The target is a CarD family transcriptional regulator from Bacillota.

Target sequence: MFEKGDLVTYGCKGVCEVKNITTLNLEGIPKDRLYYEMQSMVNAGSRIFSPVGQEEKNAMRAVLTKEEAEELLGQLPECRLCWEKDERRREETYRRIINHSDARGMLCMIRTITDYGRERVLEGRRMPAMDSRYLKAAEDNLYAELSIAMEIPRSAFKEYMAARMGELSGALQAL

Starting binder sequence: MKTKVIYEAKNKDGKKAVVIYDEENKKVSVQDVDGIEIMTSKKSLEYALEQLKLAGYDDIKKIN

Modelled complex:
């Protein structure tokens, strides 16, 4: 169970702050049911109410600690997804990763899609729109979480990750 | 004249979500069995529909 002030990830909606635990006086809602009242840190205009007691079902988890984030980023050389030729199967994989707030999965998505997009640009082609949408969704959610955990400003974090992946990509291109 | 637009979204498992757009107040609510999201911004409807598609709700239709 989470408490007021906790930072969590919430399924595909990404990082939220728990602002309160409250009941709701809305039509069709049991008046004695408790909800987490959360503020989205990805979409500032969004307030989310989620039932207490369904945290696992709703893919709610604490934001990674600094140590956990550093360990995850240490795994970056091994973070790869198998590239499915079938676009629909790739999308199903991306949806599962994002909707379960799977941090390692999202890191693997970002690396794999970014590497693929680079290869297409070298061939004079563009990244498919589907893969591009899910890359943005994964970056929005995971980089918000990691920037908080690692205490690096969000505005600087995408460039930080690009530099780190660039070092890895240089080694990969030698192969 | 109604100021609220209602959408119903369904995923592959038959779960339903209801989106209510209050155009006058620029407020969007999204409700399903798992929770409620309330958004107050210029692009809230577009954002809500995009989020539903990310969550697997591919069958979205206006019902009023």
């Amino acid at each position: 169970m989470f408490e007021k002030g906790d930072l969590v990830t919430y399924g595909c909606k990404g990082v939220c702050e728990v602002k309160n635990i409250t009941t709701l006086n809305l039509e069709g809602i049991p008046k004695d049911r408790l909800y987490y009242e959360m503020q989205s840190m990805v979409n500032a205009g969004s307030r989310i109410f989620s039932p207490v007691g369904q945290e696992e079902k709703n893919a709610m988890r604490a934001v990674l600690t600094k140590e956990e984030a550093e360990e995850l980023l240490g795994q970056l050389p091994e973070c790869r997804l198998c590239w499915e030729k079938d676009e629909r199967r790739r999308e199903e994989t991306y949806r599962r990763i994002i909707n379960h707030s799977d941090a390692r999965g999202m890191l693997c998505m970002i690396r794999t899609i970014t590497d693929y997009g680079r290869e297409r640009v070298l061939e004079g082609r563009r990244m498919p729109a589907m893969d591009s949408r899910y890359l943005k969704a994964a970056e929005d959610n995971l980089y918000a979480e990691l920037s908080i955990a690692m205490e690096i400003p969000r505005s600087a974090f995408k460039e930080y990750m690009a530099a780190r992946m660039g070092e890895l990509s240089g080694a990969l291109q030698a192969l | 004249m109604k100021t609220k637009v209602i959408y119903e979204a369904k995923n592959k498992d038959g779960k339903k979500a209801v989106v209510i757009y209050d155009e006058e107040n620029k407020k969007v609510s999204v409700q399903d069995v798992d929770g409620i999201e309330i958004m107050t911004s210029k692009k809230s409807l577009e954002y809500a529909l995009e989020q539903l598609k990310l969550a697997g709700y591919d069958d979205i239709k206006k019902i009023n």

All complexes described here were modeled, and every binding outcome is a prediction from those models rather than a measurement.

The first step, L54Q with A55F in the binder's helix, was predicted to impair binding severely. Leu54 had packed against target Tyr134 and Ala137, while Ala55 only grazed target Cys12 and Asn99. The variant could not be placed reliably, so its contacts are unknown. Lost hydrophobic packing or crowding by the new ring could be responsible. The starting design remained the reference, the design on which the next step was built and against which it was judged.

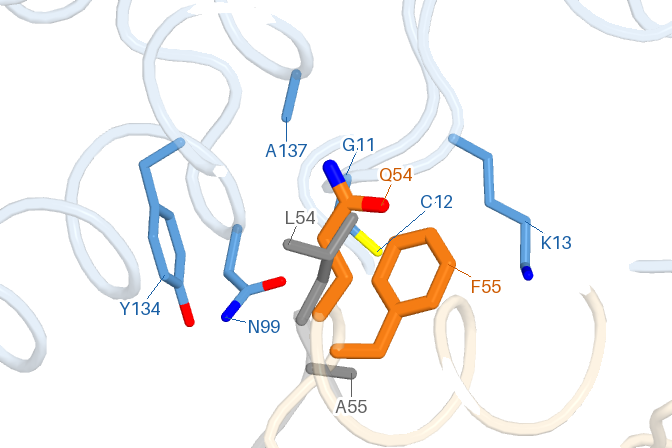
L54Q and A55F overlaid on the starting pose, with old side chains gray, new ones orange, and target residues including Cys12, Asn99, Tyr134 and Ala137 blue. Only one of the repeated predictions is pictured each time, with dashes for its possible hydrogen bonds; only those that persist from model to model count as bonds in the text.

G35M, in a binder loop, improved predicted binding and was carried forward. Glycine had only brushed target Phe49 and Pro51, whereas methionine lay against target Tyr10, Lys13 and Ile48. Its flexible, nonpolar side chain probably covered surface that glycine could not reach.

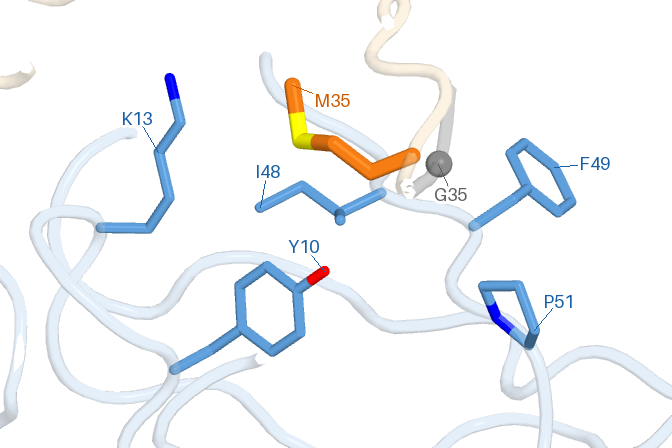
G35M with target Tyr10, Lys13, Ile48, Phe49 and Pro51.

Next came I36V and Q51M, which together were predicted to improve binding and entered the reference. On the binder's fourth strand, Val36 kept the backbone hydrogen bond to target Phe49 and packed against that residue, Leu24 and Ile29. In the helix, Met51 settled against target Cys12 and Lys13, which glutamine had scarcely reached. Closer nonpolar packing is a plausible cause, but neither substitution was tested alone.

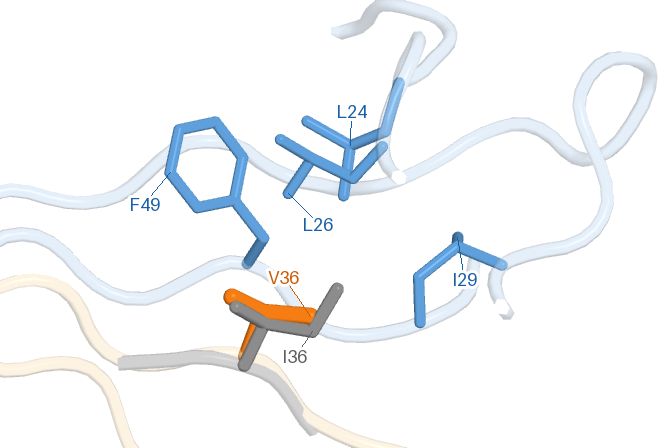
I36V with target Leu24, Leu26, Ile29 and Phe49.

With E37T, also on the fourth strand, predicted binding was greatly impaired. Glu37 had formed a salt bridge with target Lys13 and a hydrogen bond to target Ser46. Threonine lost both and retained only the packing on target Ile48, presumably because it is short and uncharged. Glu37 stayed.

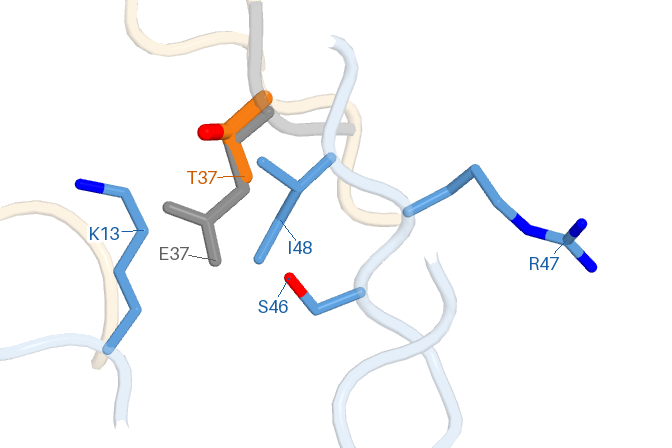
E37T with target Lys13, Ser46, Arg47 and Ile48.

K2S, near the binder's N terminus, was predicted to impair binding and was dropped. Neither lysine nor serine had a lasting contact with the target. Binder Val36 lost its packing on target Leu24, but the contacts offer no clear explanation.

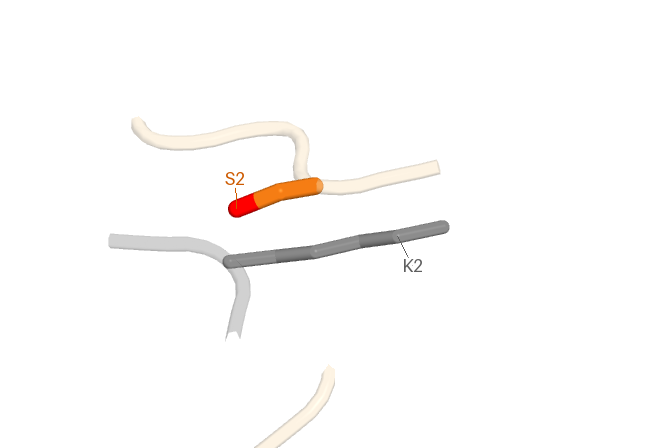
K2S, with no target residue near enough to show.

Pairing Q31N with M51F left predicted binding essentially unchanged, and the reference stood. Shortening Gln31 on the binder's third strand removed its contact with target Ile29. Phe51 covered target Cys12 and Lys13 as methionine had, suggesting that this site accepts more than one hydrophobic shape.

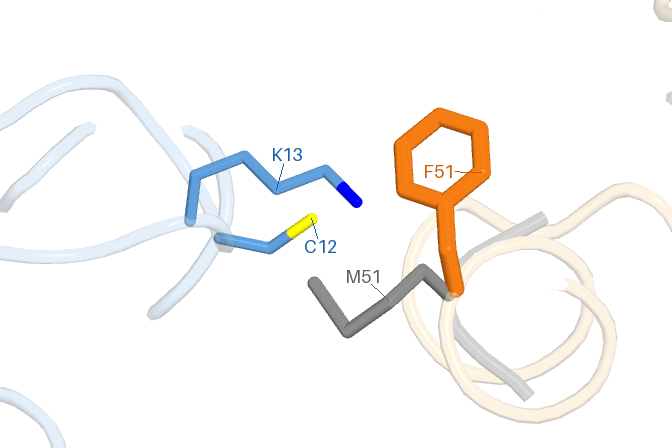
M51F with target Cys12 and Lys13.

D34Q and E37L together were predicted to impair binding sharply, and neither was kept. In the binder's loop, Gln34 still touched target Lys57 but could not form the salt bridge that aspartate had made. Leu37 held on to target Ile48 while losing Lys13 and Ser46. Removing acidic partners from both lysines probably accounted for the decline.

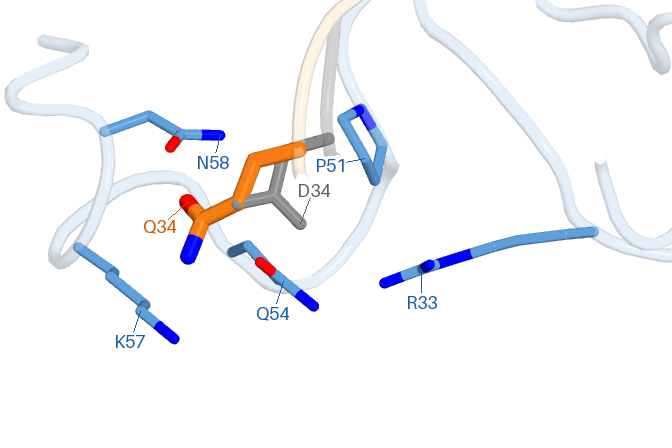
D34Q with target Arg33, Pro51, Gln54, Lys57 and Asn58.

M51R greatly impaired binding in the model and was discarded. Arginine made a hydrogen bond to the backbone of target Cys12 in place of methionine's packing on Cys12 and Lys13. Nearby, binder Leu54 lost contact with target Cys12 and Ile98. A positive charge seems poorly suited to a packing site beside a target lysine.

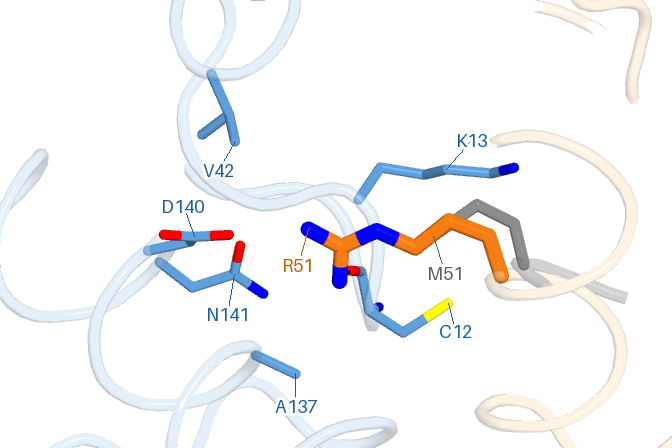
M51R with target residues including Cys12, Lys13, Ala137 and Asp140.

The step combining S41T and K53Q made no appreciable difference to predicted binding and was not adopted. Binder loop position 41 traded a glancing contact with target Asn43 for one with Gly45. Gln53 preserved the backbone hydrogen bond to target Arg95, an interaction that evidently did not require lysine.

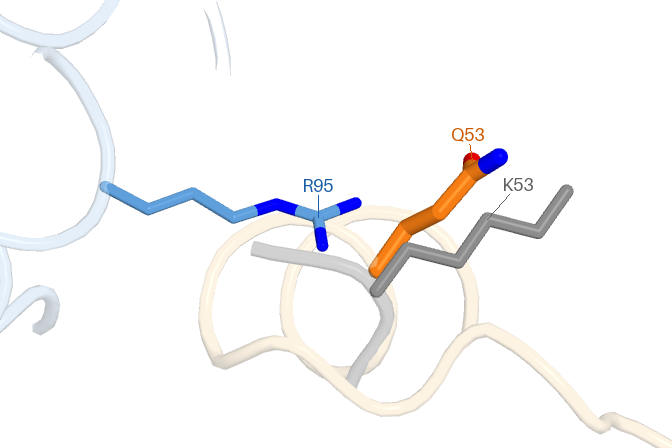
K53Q with target Arg95.

Binding was predicted to be impaired by M35W with Y47H, so the reference was retained. Trp35 packed on target Tyr10, as methionine had, and also on Lys13, while His47 kept tyrosine's contact with target Asn43. Binder Glu37, however, lost its packing on Lys13. The bulky indole may have disturbed that pairing, though an effect of His47 cannot be excluded.

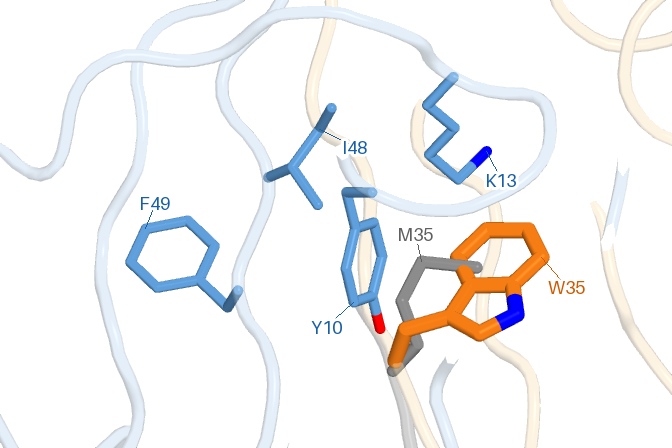
M35W with target Tyr10, Lys13, Ile48 and Phe49.

V33K, S41G and L54I jointly improved predicted binding, and all three passed into the reference. Ile54 kept leucine's packing on target Cys12 and Tyr134 and the backbone hydrogen bond to Asn99, but lost Ile98. Gly41 had no stable target contact, and Lys33 sat near target Lys57, a pairing that would ordinarily repel. Elsewhere, binder Glu50 gained packing and a salt bridge with target Arg133, and binder Gln31 gained a hydrogen bond to the backbone of target Glu27. These indirect gains may explain the result, which cannot be assigned to any one substitution.

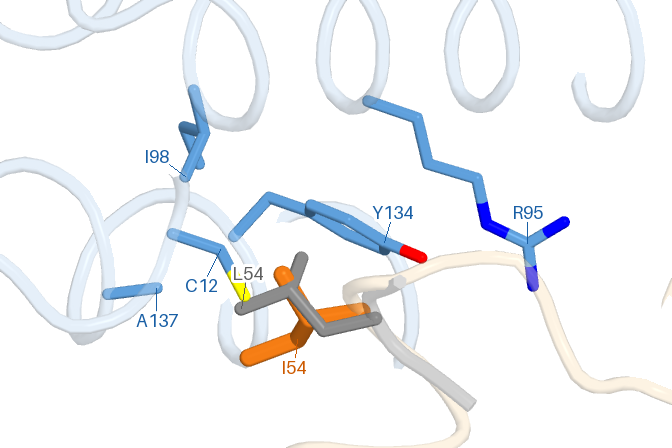
L54I with target Cys12, Arg95, Ile98, Tyr134 and Ala137.

M39L, K53R and I63L were predicted to leave binding about the same and were not carried forward. Leu39 rested on target Ser46 as methionine had. Arg53, like lysine, made the backbone hydrogen bond to target Arg95 and put a positive charge near target Arg133. Binder position 63 had no persistent target contact in either form.

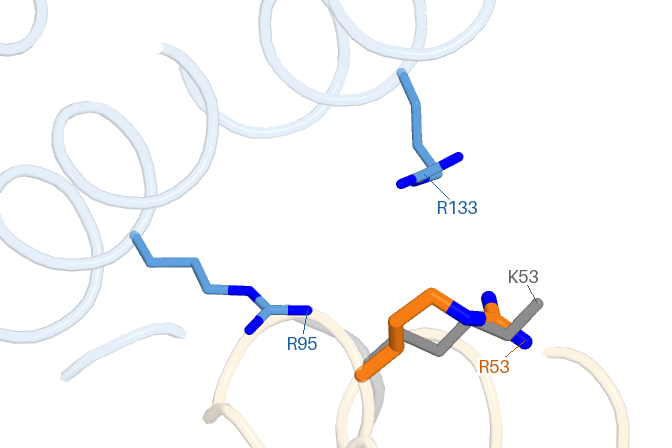
K53R with target Arg95 and Arg133.

After T3K with D13N, predicted binding held level, and the reference stayed as it was. Neither binder position engaged the target before or after, which fits the outcome, although binder Met35 lost its contact with target Tyr10.

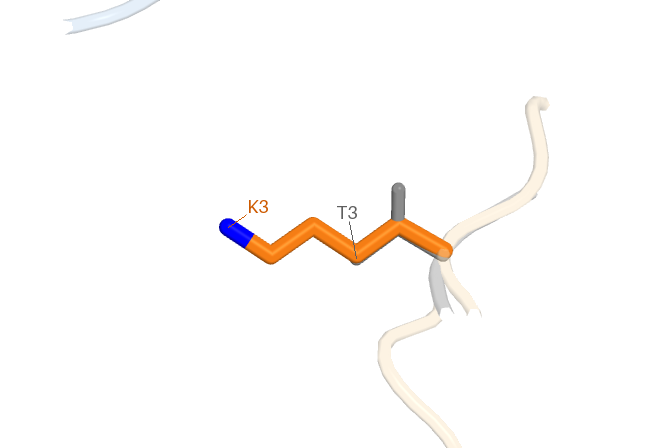
T3K, with no target residue near enough to show.

The combination of Q31E, D34E and E37I was predicted to impair binding and was set aside. Glu31 lost glutamine's hydrogen bond to the backbone of target Glu27 and its packing on Ile29. Glu34 preserved aspartate's salt bridges with target Arg33 and Lys57 but no longer lay against Pro51. Ile37 packed on target Lys13 and Ile48 without the salt bridge or the hydrogen bond to Ser46. The lost polar contacts are likely causes, though their effects could not be separated.

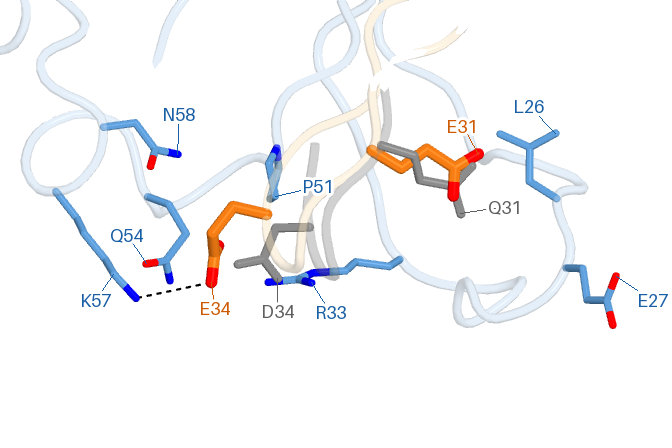
D34E and Q31E with target residues including Leu26, Glu27, Arg33, Pro51 and Lys57.

E37L on its own impaired predicted binding and was not kept. Leucine again touched only target Ile48, giving up glutamate's interactions with Lys13 and Ser46. With Asp34 still in the binder, this step isolated the substitution and supported the inference that hydrophobic packing at position 37 does not make up for the carboxylate.

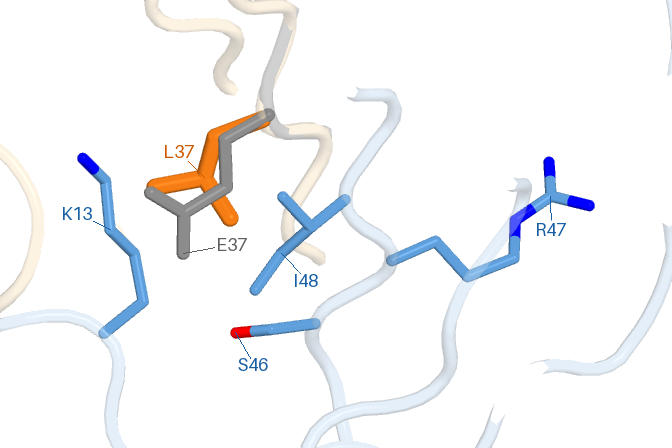
E37L with target Lys13, Ser46, Arg47 and Ile48.

S44Q, in the binder's helix, was predicted to be roughly neutral for binding and was not adopted. Serine had made no steady contact, whereas glutamine reached target Asn43 with a hydrogen bond. Binder Gln31 meanwhile lost its hold on target Glu27 and Ile29, which may have offset the gain.

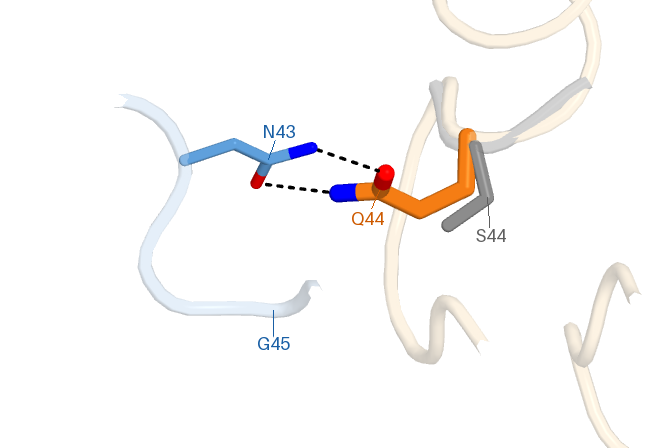
S44Q with target Asn43 and Gly45.

The best design overall carried V33K, G35M, I36V, S41G, Q51M and L54I. Its interface was modeled with confidence, and its predicted binding was greatly improved over the start.

Final binder sequence: MKTKVIYEAKNKDGKKAVVIYDEENKKVSVQDKDMVEIMTGKKSLEYALEMLKIAGYDDIKKIN

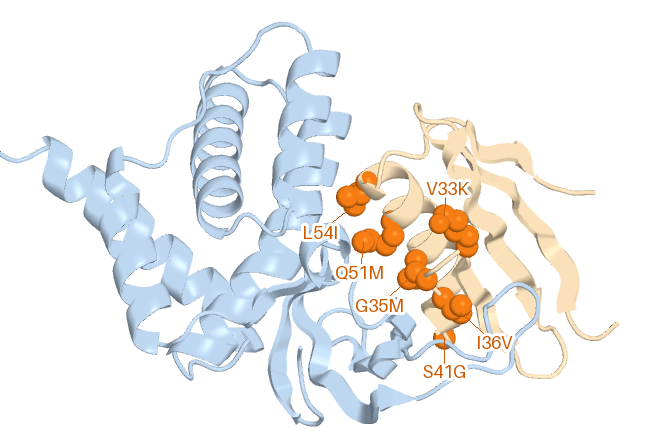
The final complex, with the target pale blue, the binder pale orange and side chains that differ from the start as orange spheres.

For this target, the predictions favored a binder whose residues 36, 38 and 40 paired backbone to backbone with target Phe49, Arg47 and Gly45. The clearest side-chain preference was for glutamate at binder position 37, engaging target Lys13 and Ser46, since every variant lacking it had impaired predicted binding. Methionine at 35, against target Tyr10 and Ile48, was the only substitution predicted to improve binding by itself. Evidence from combined steps also favored an acid at 34 facing target Arg33 and Lys57, and a compact hydrophobic residue at 36 against target Leu26, Ile29 and Phe49.

Along the binder's helix, the models favored nonpolar side chains around target Cys12: methionine or possibly phenylalanine at 51, and isoleucine or leucine at 54, which also reached target Tyr134. Binder Glu50 supplied a partner for target Arg133, while binder positions 39, 41, 44 and 53 tolerated the substitutions tried. The predictions argued against an uncharged residue at 37, arginine at 51 and, for unclear reasons, serine at 2. They also disfavored Gln54 with Phe55 and Trp35 with His47, each tested only as a pair.